# Side-chain swaps in a minibinder against a staphylococcal SH3 domain-containing protein

The target is an SH3 domain-containing protein from Staphylococcus.

Target sequence: DTIFDKNAKMSQWRQTDSGITFRNEMGRFKVTKDSGVAIYSEPNNDGKQFDTLKKGQYLIYDYKYINDGYVWVGFEKNGKRYYAQ

Starting binder: SPPPSPKAIRDIRRELRRLRARIRRLEETGSAPPTGLKLEELVNLRIDGEWRTVWSPFNVGAKNLSPDELELALRANRAEAAGIEEALAEAEQ

Structure prediction before any mutation:
């Protein structure tokens, strides 16, 4: 299979129960920002920031979100969902 | 499933506009600034029947993309835009 042959999309965009737009997407980010990347408890501006990924660290995510004017990625750790903008 | 809220529609329209502008820039100049994230983004795509980890076109702030890199960036951005267009069309019905 090739991307040309299928005109493929990885998955369709859907809504969470709260109306946030999301879809499945497997990806990996490498943090290149010197100040790091904040990790949130929700994919929105009201979410609690509780951690920061440092430059050189990788974030493997399985969901992408569109909410509050930003794109967020989501991942699971220890049975809980976390989000990076 | 419930229909998207007006806020969700505004959010996805805004993202679609960003993607369309990025596609046009890639087509016209062969380069594009990062999409506002200051992360290196590596994504898994299925290419020629195999999973490969590639640079995301959303985070490629590269000048002088090779022809292969440019083709991949355009393909990925167009696919993303098409998916959002589908979501928007469904929301407006």
């Amino acid at each position: 299979d090739t991307i040309f042959d299928k005109n493929a999309k990885m998955s369709q965009w859907r809504q969470t129960d709260s109306g946030i737009t999301f879809r499945n997407e497997m990806g990996r980010f490498k943090v290149t920002k010197d100040s790091g990347v904040a990790i949130y408890s929700e994919p929105n501006n009201d979410g609690k920031q509780f951690d920061t990924l440092k430059k050189g660290q990788y974030l493997i995510y399985d969901y992408k979100y569109i909410n509050d004017g930003y794109v967020w990625v989501g991942f699971e750790k220890n049975g809980k969902r976390y989000y990076a903008q | 499933s419930p229909p998207p809220s007006p806020k969700a529609i505004r959010d996805i329209r805004r993202e679609l506009r960003r993607l369309r502008a990025r596609i046009r820039r890639l087509e016209e100049t062969g380069s594009a600034p990062p999409t506002g994230l200051k992360l290196e983004e590596l994504v898994n795509l299925r290419i020629d029947g195999e999973w490969r980890t590639v640079w995301s076109p959303f985070n490629v702030g590269a000048k002088n993309l090779s022809p292969d890199e440019l083709e991949l960036a355009l393909r990925a951005n167009r696919a993303e835009a098409a998916g959002i267009e589908e979501a928007l069309a469904e929301a407006e019905q």

All structures and effects on binding described here are inferred by computation, not observed in experiments.

## Helix 1 and the binder's strands

The first mutant changes binder lysine 7 to glutamine, and predicted affinity is lower. In helix 1, Lys7 forms a hydrogen bond with target Asn67 and a salt bridge with target Asp68. Neutral glutamine cannot keep the charge pair, which may explain the loss, although the mutant cannot be placed reliably on the target. The starting design remains the incumbent.

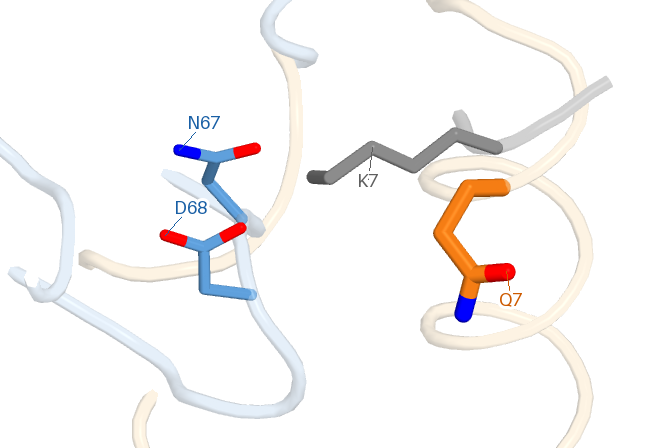
Lysine 7 to glutamine is overlaid on the earlier pose, with the old side chain gray, the new one orange, and target Asn67 and Asp68 blue. Dashes in these pictures mark polar contacts in a single prediction; only those that persist from model to model count as bonds in the text.

Swapping leucine 42 to glutamine in strand 1 gives a predicted gain. Leucine only grazes target Gly27 and Arg28, and glutamine is similarly peripheral to target Arg28 and Phe29, so the contacts do not explain the result. Gln42 is carried forward.

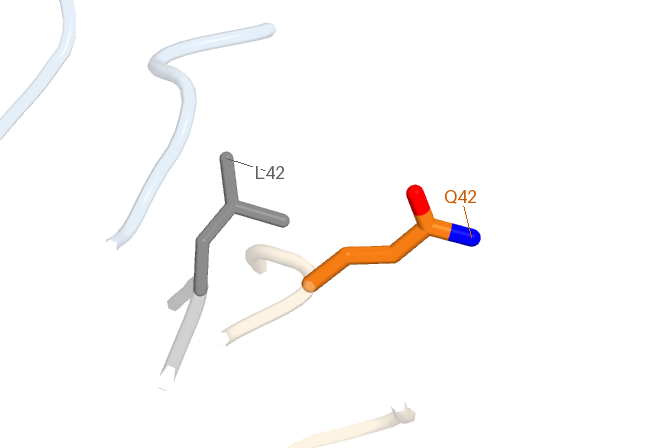
Leucine 42 to glutamine is shown with the old binder laid onto the new pose.

Asparagine 59 to glutamate, in strand 2, is strongly disfavored by the calculation. Asn59 has no persistent contact with the target, and the mutant yields no dependable model of the complex. The added charge might disturb the binder itself, but the cause is unresolved.

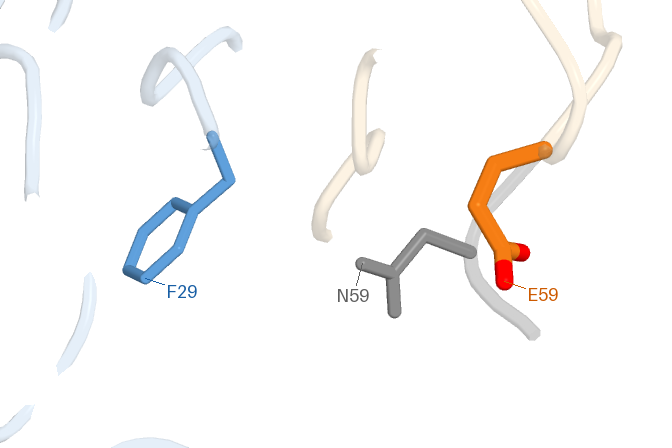
Asparagine 59 to glutamate is shown with target Phe29.

Changing isoleucine 12 to leucine in helix 1 is expected to enhance affinity. Both isomers rest against target Thr21, and binder Lys7 now also packs against target Asp68. Leucine, unbranched at its beta carbon, generally suits a helix better and may seat this one more comfortably. The mutant becomes the incumbent.

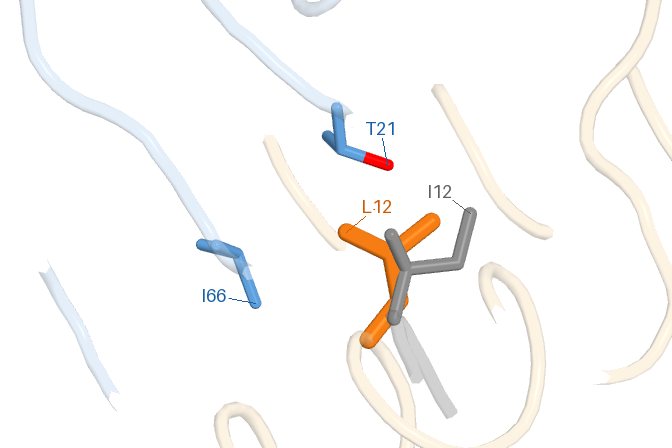
Isoleucine 12 to leucine appears beside target Thr21 and Ile66.

## Strand 1 and the flanking contacts

The next mutant combines serine 1 to threonine, lysine 38 to glutamate and glutamate 41 to valine, and its predicted affinity is higher. Binder residue 1 trades a hydrogen bond to the backbone of target Gln15 for packing against target Arg14. In strand 1, Lys38 only brushes the target, whereas Glu38 pairs backbone to backbone with target Lys30 and lies against target Thr32. Val41 gives up a hydrogen bond to target Tyr61 but packs against target Glu25, removing a close approach of like charges.

The pose shifts, and binder Thr35 and Gly36 gain hydrogen bonds to target Thr32, while Lys7 loses its added packing. Charge relief and longer strand pairing are plausible causes, but no swap is isolated. All three are kept.

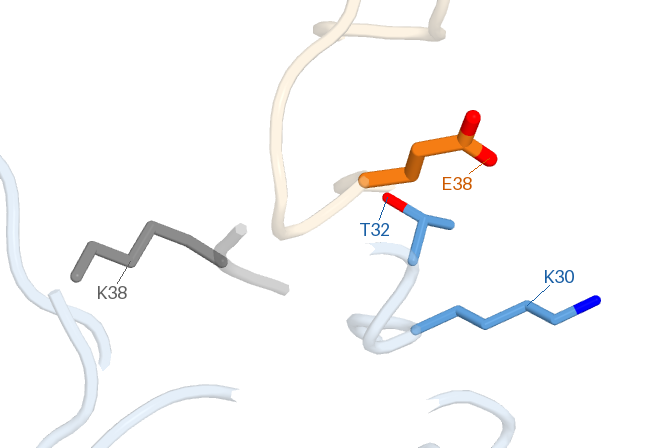
Lysine 38 to glutamate is shown near target Lys30 and Thr32, with the old binder laid onto the new pose.

Together, glutamine 42 to tryptophan, tryptophan 55 to serine and arginine 75 to glutamate bring a predicted loss. In the incumbent, Gln42 now lies against target Met26 and pairs with its backbone; tryptophan preserves both interactions and also reaches target Gly27 and Ile60. However, Ser55 in strand 2 loses the packing of Trp55 against target Gly27, Arg28 and Ile60, and Glu75 in helix 2 loses contact with target Phe4. Binder Leu37 also parts from target Val37. These losses may outweigh the added contacts, and the incumbent stands.

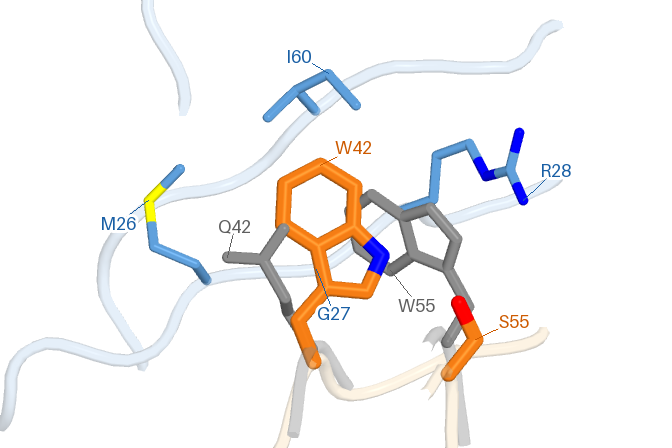
Glutamine 42 to tryptophan and tryptophan 55 to serine are drawn with target Met26, Gly27, Arg28 and Ile60.

A mutant pairing aspartate 11 to valine with leucine 12 to alanine is predicted to bind far more weakly. Binder Asp11 touches target Asn67 and hydrogen-bonds to the backbone of target Asp68 and Gly69. A valine side chain cannot make those bonds, and alanine offers less surface to target Thr21. Either could matter, and the mutant's placement is uncertain.

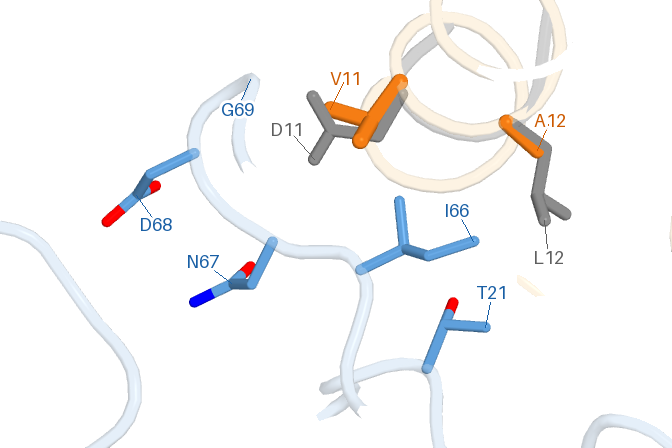
Aspartate 11 to valine and leucine 12 to alanine are overlaid on the earlier pose, near target Thr21 and Ile66 through Gly69.

Arginine 46 to methionine, in strand 1, leaves predicted affinity about the same. Arginine merely skims target Asp1 and Thr2, and methionine finds no lasting partner, so little seems to be at stake. Arg46 stays.

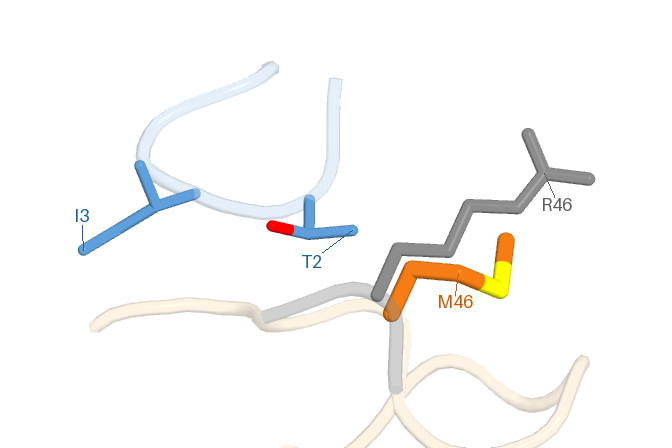
Arginine 46 to methionine is shown with target Thr2 and Ile3.

A large predicted loss follows the swap of glutamine 42 to histidine. Backbone pairing and packing with target Met26 give way to glancing contact with target Gly27 and Arg28. The binder shifts, bringing its Val54 and Leu72 against target Phe4 but breaking the bonds from its Thr35 and Gly36 to target Thr32. Disrupted strand pairing is a likely cause; bulk alone is not, since the larger tryptophan keeps the Met26 bond.

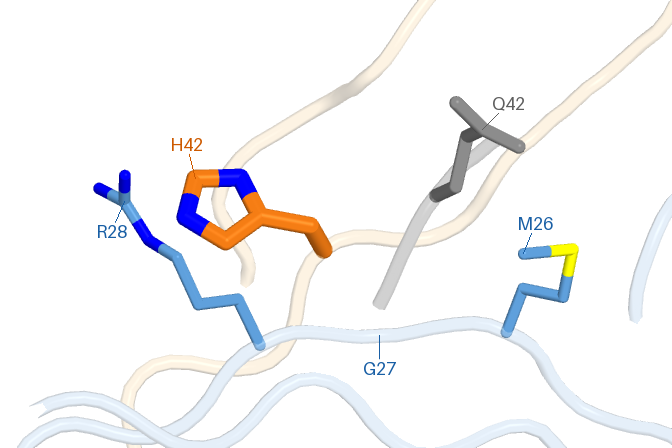
Glutamine 42 to histidine appears alongside target Met26, Gly27 and Arg28.

## The helical contacts

Isoleucine 84 to methionine, in helix 2, is expected to reduce affinity sharply. Ile84 sits against target Trp13, and no trustworthy pose emerges for the mutant. Methionine is also hydrophobic but longer and more flexible, suggesting that shape matters against this aromatic residue.

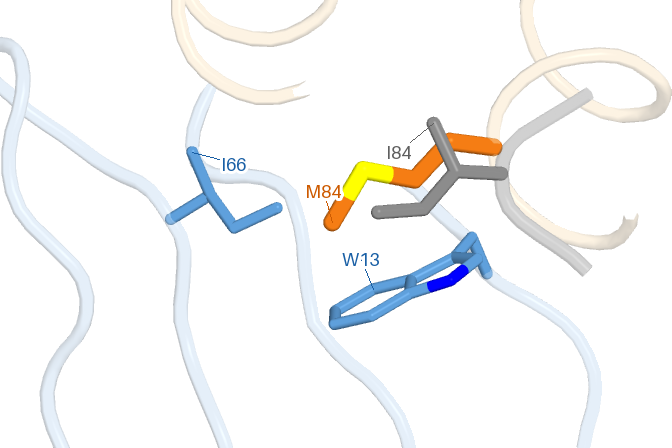
Isoleucine 84 to methionine is drawn with target Trp13 and Ile66.

The calculation disfavors glutamate 15 to phenylalanine in helix 1. The ring retains contact with target Ile66 and Val71 and adds target Lys64. Nearby, binder Ala8 and Asp11 gain packing, but Asp11 approaches the like charge of target Asp68, and binder Thr1 and Pro4 leave target Arg14 and Gln15. Accommodating the ring may cost more than it returns.

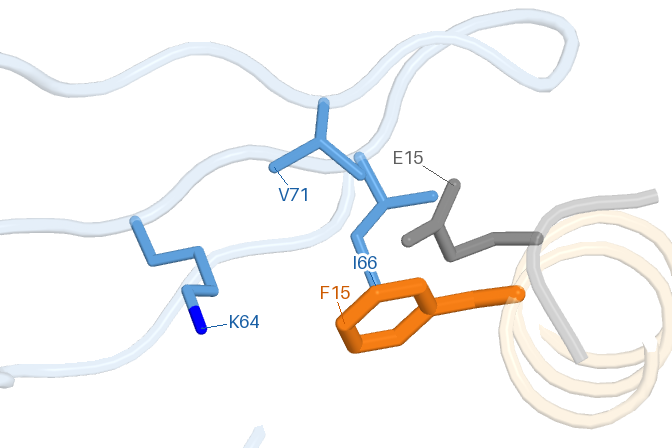
Glutamate 15 to phenylalanine is shown with target Lys64, Ile66 and Val71.

With aspartate 11 to isoleucine and glutamate 40 to lysine, predicted affinity is far lower. Isoleucine cannot reproduce the hydrogen bonds of Asp11 to the target loop. In strand 1, Glu40 has backbone pairing, packing and a salt bridge with target Arg28, which lysine would be expected to repel. The complex is not modelled with confidence, and the two effects cannot be separated. Neither swap is kept.

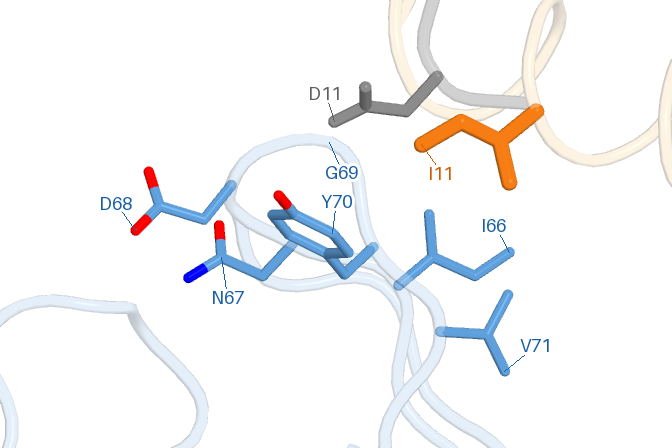
Aspartate 11 to isoleucine appears beside target Ile66 through Val71.

## The strands and neighboring helix positions

The combination of leucine 37 to valine and glutamate 40 to threonine is favored by the calculation. In strand 1, the shorter valine keeps target Phe29, loses target Val37 and adds a backbone hydrogen bond to target Thr32. Thr40 retains backbone pairing with target Arg28 without the packing or salt bridge, so that charge pair appears dispensable.

Elsewhere, binder Thr1, Asn44 and Leu45 gain contacts with target Gln15, Lys9 and Ala8, respectively, while binder Thr35, Leu39 and Trp55 lose contacts with target Thr32, Val73 and Arg28. Both new residues are beta-branched and may stabilize the strand. The pair enters the incumbent.

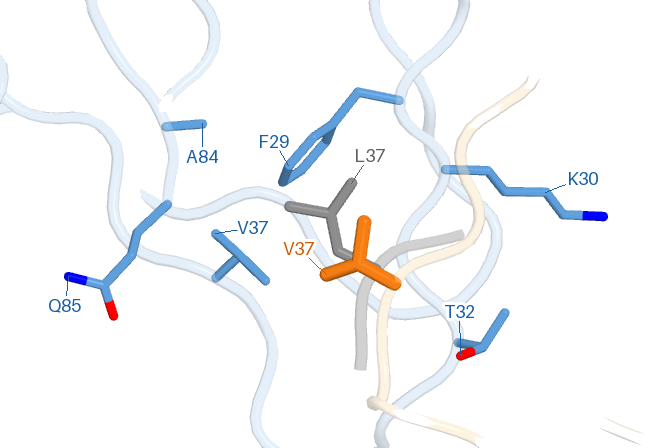
Leucine 37 to valine is drawn with target residues including Phe29, Thr32 and Val37.

Valine 43 to tryptophan with tryptophan 55 to tyrosine is roughly neutral in the calculation. Val43 scarcely reaches target Met10, whereas Trp43 lies against both it and target Ala8. Meanwhile, Tyr55 loses target Gly27, and binder Glu80 loses target Met10. The changes may offset each other, and neither swap is retained.

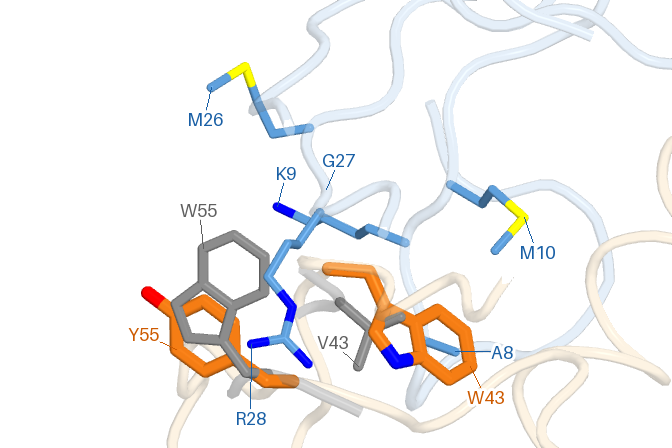
Valine 43 to tryptophan and tryptophan 55 to tyrosine are shown with target Ala8 through Met10 and Met26 through Arg28.

Predicted affinity is essentially unchanged by glutamate 15 to valine plus valine 37 to leucine. Val15 still meets target Ile66 and Val71, suggesting that this contact needs no charge, and Leu37 keeps target Phe29 and Thr32. Binder Asp11 and Trp51 gain packing, while binder Thr1 loses its bond to target Gln15. The incumbent is retained.

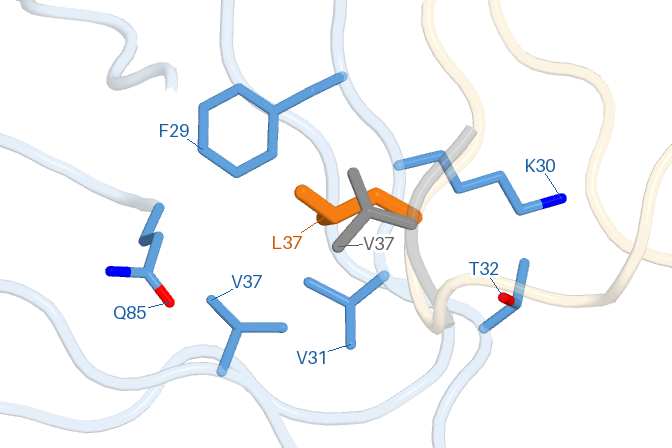
Valine 37 to leucine appears with target residues including Phe29, Thr32 and Val37.

The mutant changing leucine 72 to proline is predicted to bind more weakly. Neither residue steadily touches the target, yet binder Thr1 loses its bond to target Gln15 and binder Glu80 its packing against target Met10. Proline lacks a backbone amide hydrogen and may act indirectly by distorting helix 2. Leu72 stays.

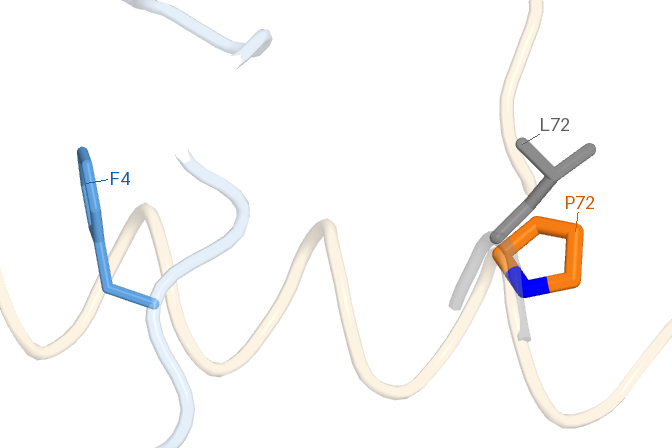
Leucine 72 to proline is shown with target Phe4.

## The whole interface

The best design overall is the mutant that introduces Val37 and Thr40, which also carries Thr1, Leu12, Glu38, Val41 and Gln42. Its predicted affinity is far higher than that of the start, and its interface is modelled with confidence.

Final binder: TPPPSPKAIRDLRRELRRLRARIRRLEETGSAPPTGVELTVQVNLRIDGEWRTVWSPFNVGAKNLSPDELELALRANRAEAAGIEEALAEAEQ

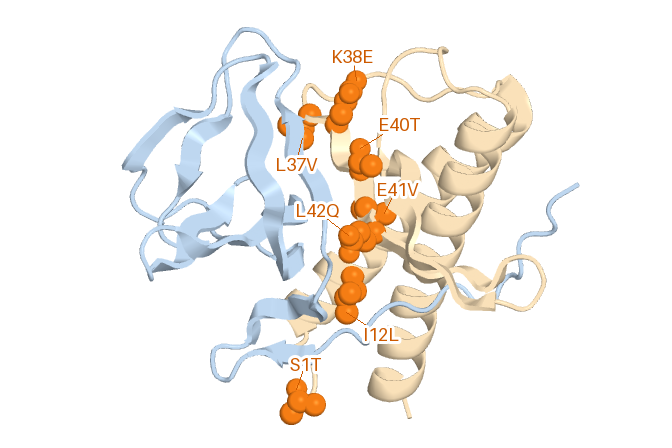
The final complex shows the target in pale blue, the binder in pale orange, and side chains that differ from the start as orange spheres.

The predictions favor a binder whose residues 36, 38, 40 and 42 pair with the target backbone from Lys33 to Met26. Strand-friendly side chains suit this stretch: aliphatic residues at 37 and 39 against target Phe29, threonine at 40, uncharged valine at 41 beside target Glu25, and glutamine at 42.

In helix 1, they favor Lys7 and Asp11 for polar bonds to the target's Asn67 to Gly69 loop, Leu12 against target Thr21, and a modest side chain at 15 against target Ile66 and Val71. In helix 2, the preferred model places Ile84 on target Trp13, Arg75 by target Phe4, and Glu80 in salt bridges with target Arg23 and Lys64.

The calculations argue against glutamine at binder position 7, phenylalanine at 15, histidine at 42, glutamate at 59, proline at 72 and methionine at 84. Hydrophobic replacements for Asp11 also look unfavorable, although they occur only alongside other swaps.